# Minibinder mutations at a 4-vinyl reductase domain interface

The target was a 4-vinyl reductase (4VR) domain-containing protein from Methanomicrobiales, possibly represented here by a single domain.

Target sequence: MEEKLKKINPKTICDMAFAFYSQMGWFNIVKEEWDEKTKTKTITLSHTVESESFGNTGKNVCYCTAGLLAGIIEGSFGIRVQGREIKCRSKGDEHCVFTITNKPE

Starting binder, 72 residues: VIKFKFTKKSFKPFKNISDKEFKQFQRIIEELMDAIEKTPGDTEAFREIVRKIFEKNYGFYVSLAIKVLANQ

Structure prediction before any mutation:
């Protein structure tokens, strides 16, 4: 019974978790993209709690969001990844954009 | 530095969330807020704590996913 629940597709669990944090107001997802050549997932957010709280600072500020996205992906898929913000609304970009990459050991 | 303001109303689109499930989510958020305070500016340290909190509460997220799949 519990074992059947544990076999739900990891992507579905990850998407649901992201939906929950979105509903609480942490961020809003615009799109997710995968680049097979670089093995990189890119997540575009229209706002984040950090960028809205800090305002225009001239630098990337969404360090918690980067960790949240990466940590949930690690827990959902059983892999090790790094999250990094590469564009930020607090730096004047249209959206906050994050890359998620594998951490090979 | 980071503030959240959410109530049970924040989750209206998730039909059938129980009071018990909402309290569980509140506890998860409290753990995340504590982690933020303990890891200022440290994405990697925060990521590791997030992963552990998520793994500890995996069954909660599974149960919510089942409700979403059942409802549309």
């Amino acid at each position: 019974m519990e074992e059947k629940l544990k076999k739900i597709n990891p992507k579905t669990i990850c998407d649901m978790a992201f939906a929950f944090y979105s509903q609480m107001g942490w961020f809003n997802i615009v799109k997710e993209e995968w680049d097979e050549k670089t093995k990189t997932k890119t997540i575009t957010l229209s706002h984040t709690v950090e960028s809205e709280s800090f305002g225009n600072t001239g630098k990337n500020v969404c360090y918690c969001t980067a960790g949240l996205l990466a940590g949930i992906i690690e827990g959902s898929f059983g892999i090790r990844v790094q999250g990094r913000e590469i564009k930020c609304r607090s730096k004047g970009d249209e959206h906050c954009v994050f890359t998620i990459t594998n951490k090979p050991e | 530095v980071i503030k959240f303001k959410f109530t049970k109303k924040s989750f209206k689109p998730f039909k059938n969330i129980s009071d018990k499930e909402f309290k569980q989510f509140q506890r998860i958020i409290e753990e995340l807020m504590d982690a933020i305070e303990k890891t200022p500016g440290d994405t990697e340290a925060f990521r590791e704590i997030v992963r552990k909190i998520f793994e500890k509460n995996y069954g909660f997220y599974v149960s919510l996913a089942i409700k979403v799949l059942a409802n549309q």

The site was largely helical. It included the target's nonpolar Met16, Phe20, Met24, Trp26 and Leu68, with charged Glu74, Arg80 and Lys103 nearby. The binder approached it with an N-terminal loop and two helices.

All structures and binding effects came from computation rather than experiment. Each candidate carried binder mutations and was compared with the reference, the best design up to that point.

## 1. F14I, R47H, F54M and L64E

Combining F14I in the N-terminal loop with R47H, F54M and L64E in helix 2 made the modelled interaction much weaker. Binder Phe54 had lain against target Ile13, Ala17, Ile72, Gly75 and Ser76, whereas methionine reached only Gly75. Ile14 lost target Ala19 and Gln23, and His47 replaced a salt bridge to target Glu74 with a hydrogen bond. Glu64 put a charge against nonpolar target Met16 and Phe20. Any of these could have contributed.

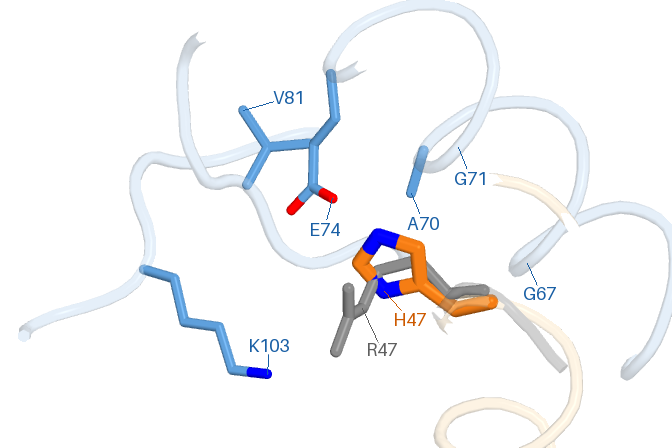
R47H near target Gly67, Ala70 and Glu74, with the old side chain gray, the new one orange and target residues blue. These views use one predicted model apiece and draw its polar contacts as dashes; some don't hold up in repeat predictions, and the text doesn't count them.

## 2. P13Y and R47K

Loop mutation P13Y and helix 2 mutation R47K left the modelled interaction essentially unchanged. Tyr13 added target Ala19 to proline's contact with Gln23. Lys47 preserved the salt bridge to target Glu74 and gained a hydrogen bond to the backbone of target Val81. The extra contacts brought no evident advantage, and the starting design remained the reference.

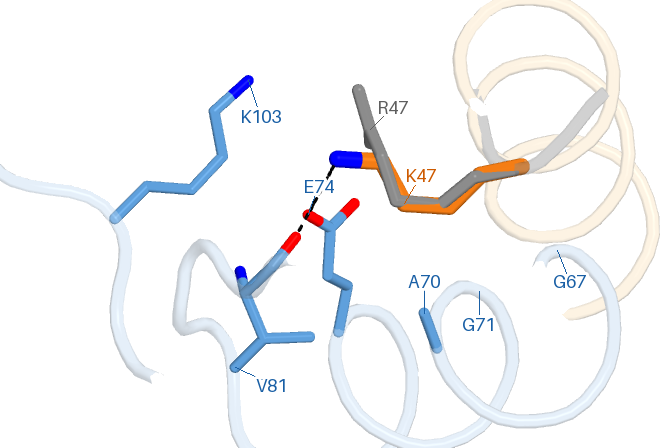
R47K beside target Glu74, Val81 and Lys103.

## 3. F6Y and R47K

Pairing F6Y in the loop with R47K was computed to be favorable, and this candidate became the reference. Tyr6 rested on target Met24 as phenylalanine had. Lys47 again engaged target Glu74 and the Val81 backbone, this time without lying close to the like-charged target Lys103. Less repulsion may have helped, but neither mutation was tested alone.

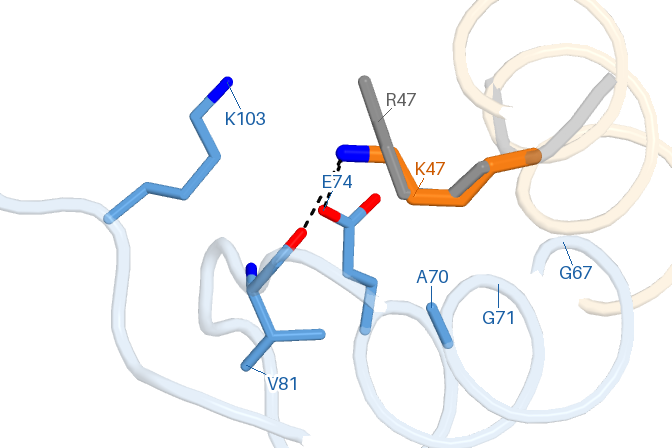
R47K with target Ala70, Glu74, Val81 and Lys103.

## 4. F4Y and V50T

The predicted effect of F4Y in the loop and V50T in helix 2 was negative. Tyr4 kept phenylalanine's contacts with target Met24, Gly25, Trp26 and Val49, adding a hydrogen bond to the Met24 backbone. Thr50, like valine, met target Leu68 and Gly71. Each mutation introduced a hydroxyl into nonpolar surroundings, where shedding water may have cost more than the new bond returned.

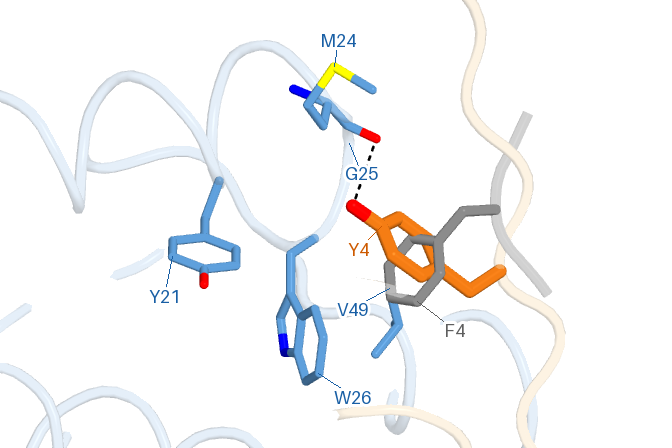
F4Y among target Met24, Gly25, Trp26 and Val49.

## 5. F25L and I36Y

With F25L and I36Y, both in helix 1, the modelled interaction got weaker. Binder Phe25 had covered target Phe20, Tyr21 and Met24, but leucine made no lasting contact. Tyr36 retained target Cys64 and lost Trp26, which isoleucine had reached. Poorer coverage of this hydrophobic surface was a plausible cause.

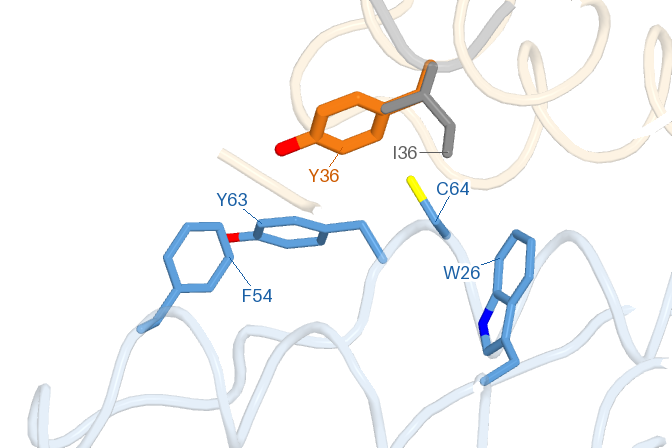
I36Y near target Trp26, Tyr63 and Cys64.

## 6. K47L and V62M

Helix 2 mutations K47L and V62M were computed to be strongly unfavorable. Leu47 still touched target Ala70 and Glu74, but could form neither lysine's salt bridge nor its hydrogen bond to target Val81. Met62 matched valine's contacts with target Leu5, Ile8 and Ile13. The loss of polar pairing at position 47 was the likelier explanation, although methionine's role was not separated.

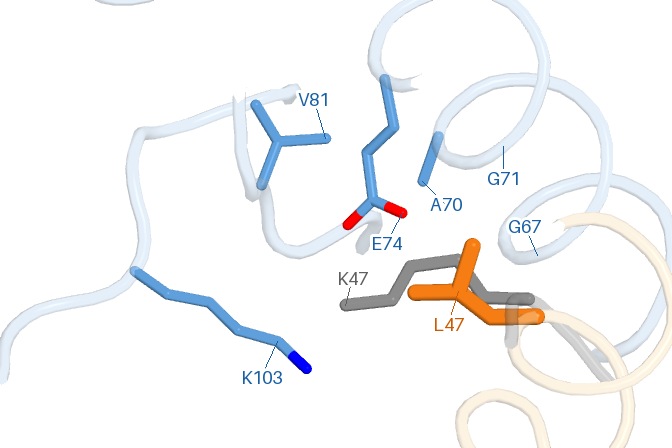
K47L facing target Ala70, Glu74 and Val81.

## 7. I2L, F25M, L32I and V50A

I2L in the loop, F25M and L32I in helix 1, and V50A in helix 2 together strengthened the modelled interaction. All four were carried into the new reference. Leu2 touched target Glu50 as well as Val49, and Ile32 extended from target Tyr21 to Trp26 and Leu68. Met25 kept only target Phe20, and Ala50 only target Leu68, while binder Ile28 and Ile29 came against target Phe20. The smaller side chains may have let the helices settle differently, but no single mutation could be credited.

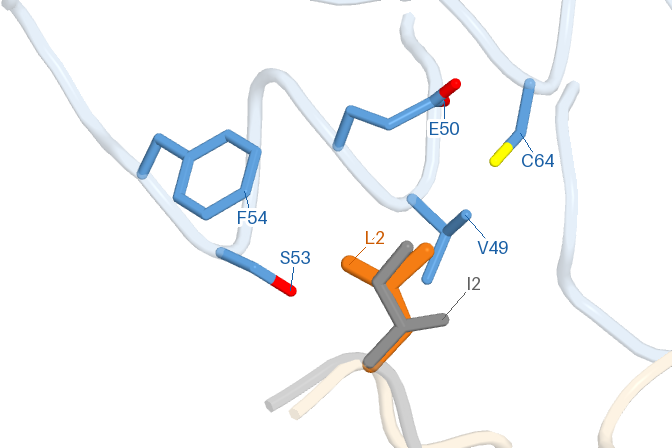
I2L alongside target Val49, Glu50 and Ser53.

## 8. F4E and L69F

F4E in the loop and L69F late in helix 2 had a negative predicted effect. Binder Phe4 had nestled against target Met24, Trp26 and Val49, whereas glutamate found no stable partner. Leu69 had only grazed target Leu5, and its replacement made no persistent contact. The loss at position 4 probably mattered more, since a carboxylate is poorly suited to a nonpolar patch.

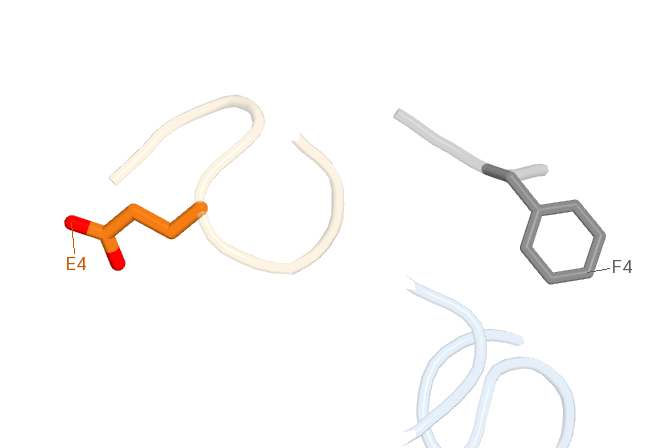
F4E with the old binder laid onto the new pose and no target residue close enough to be drawn.

## 9. Y6W and F11Y

The modelled interaction weakened when Y6W and F11Y were introduced into the loop. Trp6 reached target Trp26 in addition to Met24. However, Tyr11 only brushed target Gln23, where phenylalanine had contacted Phe20, Gln23 and Met24. The added hydroxyl or the bulkier Trp6 may have displaced this ring.

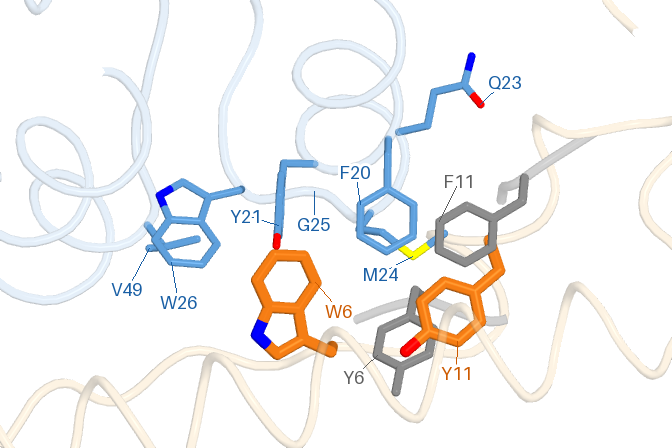
F11Y and Y6W near target Phe20, Gln23, Met24 and Trp26.

## 10. S10Y and G41R

S10Y in the N-terminal loop and G41R between the helices were computed to be unfavorable. Tyr10 lost serine's marginal contact with target Gln23, while Arg41 leaned on target Tyr63, which glycine had scarcely reached. Binder Ile32 also parted from target Leu68. These modest shifts did not clearly explain the result.

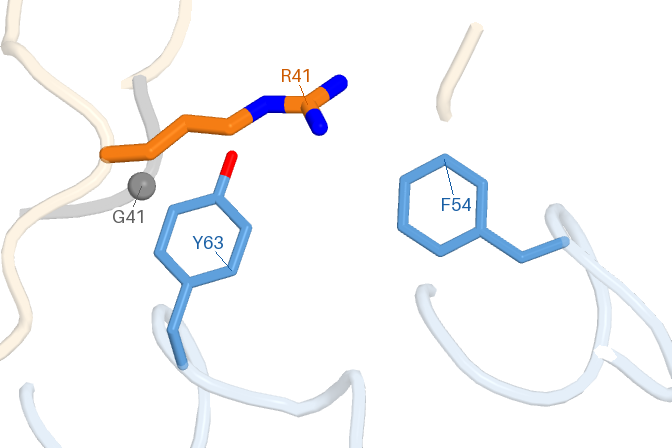
G41R next to target Phe54 and Tyr63.

## 11. L2F, M25E, Y58G and Y61A

For L2F in the loop, M25E in helix 1, and Y58G and Y61A in helix 2, the predicted effect was strongly negative. Removing the tyrosine rings ended the contact of position 58 with target Ile13 and those of position 61 with target Met16, Ala17 and Phe20. Glu25 only skimmed target Phe20, and Phe2 kept target Glu50 but lost Val49. The combined loss of hydrophobic contact probably accounted for the decline.

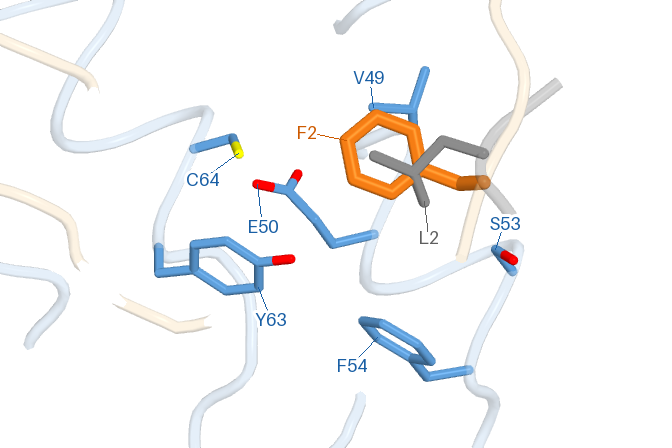
L2F near target Val49, Glu50 and Phe54.

## 12. L2W, I32L, R51A and Y58I

A much weaker modelled interaction followed L2W in the loop, I32L in helix 1, and R51A and Y58I in helix 2. Trp2 added target Cys64, and Leu32 and Ile58 kept their predecessors' partners. Ala51 retained only target Gly71, giving up arginine's contact with Gly75 and its salt bridge to Glu74. That bridge was the most conspicuous loss, though its contribution was not isolated.

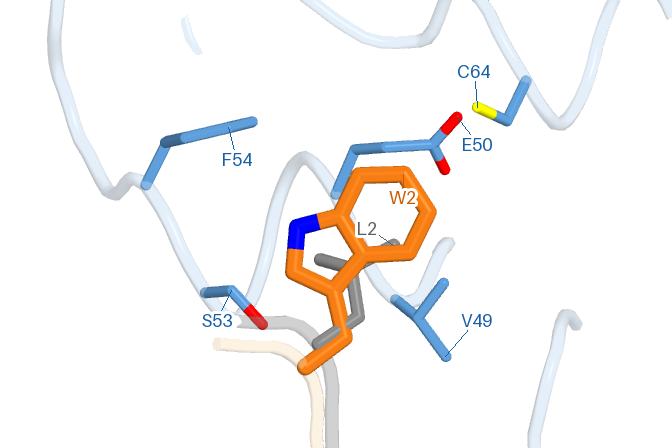
L2W beside target Val49, Glu50 and Cys64.

## 13. K12S and P13Y

The adjacent loop mutations K12S and P13Y had a positive predicted effect, establishing a new reference. Lys12 had lacked a consistent partner, but Ser12 and Tyr13 each hydrogen-bonded through the backbone to target Gln23. Tyrosine also spread onto target Met16 and Ala19, beyond proline's reach. Replacing proline frees a backbone NH and may have let the loop fit more closely. P13Y had given no net gain alongside R47K in candidate 2, so any benefit appeared to depend on context.

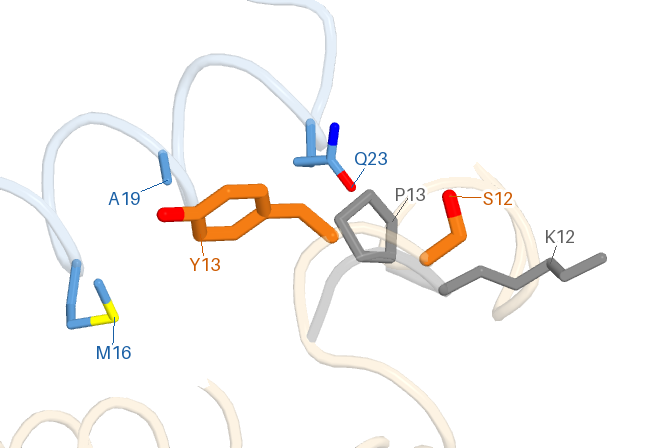
P13Y and K12S against target Met16, Ala19 and Gln23.

## 14. Y13Q, I29F, T43W and F54Y

Y13Q in the loop, I29F in helix 1, and T43W and F54Y in helix 2 were jointly computed to be unfavorable. Gln13 kept the backbone bond to target Gln23 but lost Met16 and Ala19, and Phe29 lost target Phe20. Trp43 gave up threonine's contact with target Ala66 and its hydrogen bond to the target Tyr63 backbone. Tyr54 gained a hydrogen bond to target Ser76 but left Ile13. The new bond apparently did not offset these scattered losses.

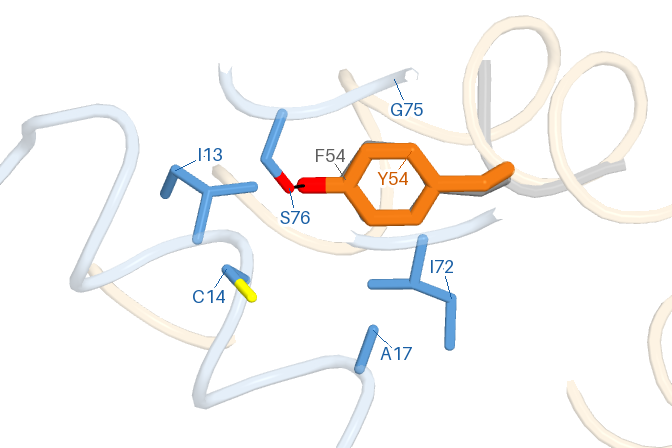
F54Y among target Ile13, Ala17, Ile72, Gly75 and Ser76.

## 15. E44R and F46Y

E44R and F46Y, early in helix 2, greatly weakened the modelled interaction. Arg44 turned a salt bridge with target Lys103 into an encounter between positive charges. Binder Phe46 had sat among target Trp26, Cys64, Gly67 and Leu68, whereas tyrosine met only Tyr63 and Cys64. Charge repulsion and a hydroxyl ill suited to the nonpolar pocket were both plausible causes.

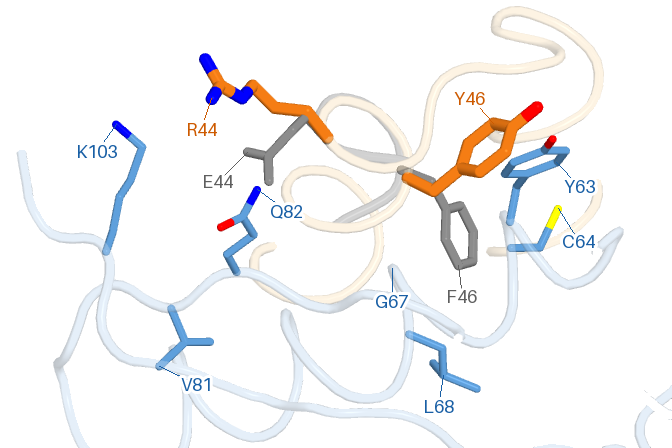
F46Y and E44R with target Tyr63, Cys64, Leu68 and Lys103.

## 16. L2I and K47R

Reverting the loop with L2I and helix 2 with K47R had a neutral predicted effect, so the reference was retained. Ile2 kept target Val49 but lost Glu50. Arg47 maintained the salt bridge to target Glu74 without lysine's bond to the Val81 backbone. This suggested that positive charge mattered more at position 47 than the choice between lysine and arginine.

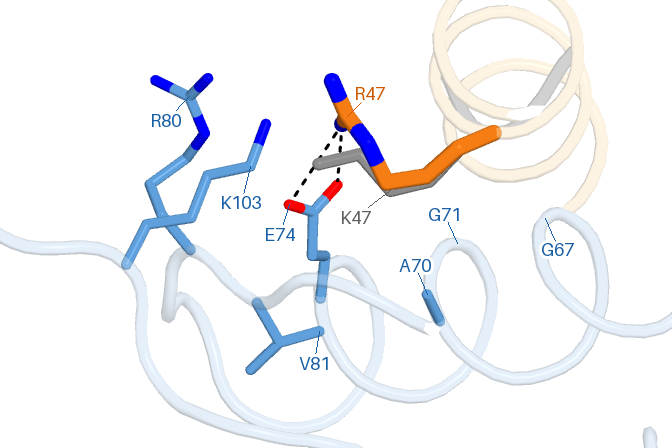
K47R near target Glu74, Arg80, Val81 and Lys103.

## Final design and interface preferences

Candidate 13 was the best overall, carrying I2L, F6Y, K12S, P13Y, F25M, L32I, R47K and V50A. Its modelled interaction was much stronger than that of the starting design, and its interface was predicted with confidence.

Final sequence: VLKFKYTKKSFSYFKNISDKEFKQMQRIIEEIMDAIEKTPGDTEAFKEIARKIFEKNYGFYVSLAIKVLANQ

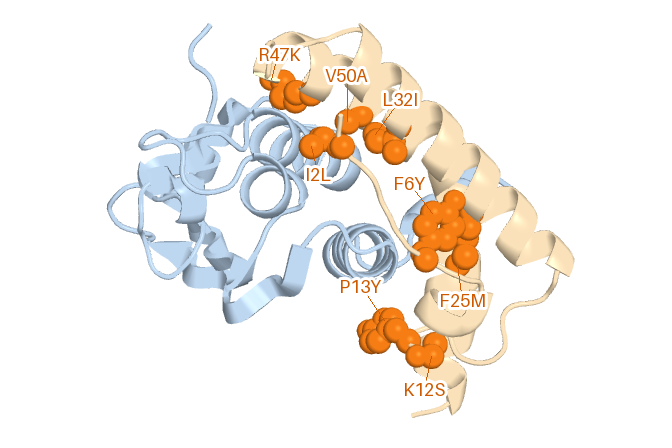
The whole final complex, with the target pale blue, the binder pale orange and side chains that differ from the start shown as orange spheres.

Although mutations were always tested in groups, the predictions favored broad nonpolar coverage of this target. Binder Phe4 and Phe11 covered the region around target Met24, Phe46 lay against target Trp26 and Leu68, and Phe54 and Tyr61 flanked target Ala17. Aliphatic residues at binder positions 29, 32 and 36 filled out this surface, with methionine accommodated at 25 and alanine at 50.

Among polar features, the predictions favored lysine or arginine at binder position 47 and arginine at 51, both facing target Glu74, and glutamate at 44 opposite target Lys103. Binder Ser12 with Tyr13 suited the surface around target Gln23, and Thr43 bonded to the target Tyr63 backbone.

The changes to avoid, according to the predictions, were those that broke these salt bridges, placed glutamate against nonpolar patches or removed the aromatic rings of helix 2. Even tyrosine in place of phenylalanine at binder position 4, 11, 46 or 54 appeared only in candidates computed to be unfavorable.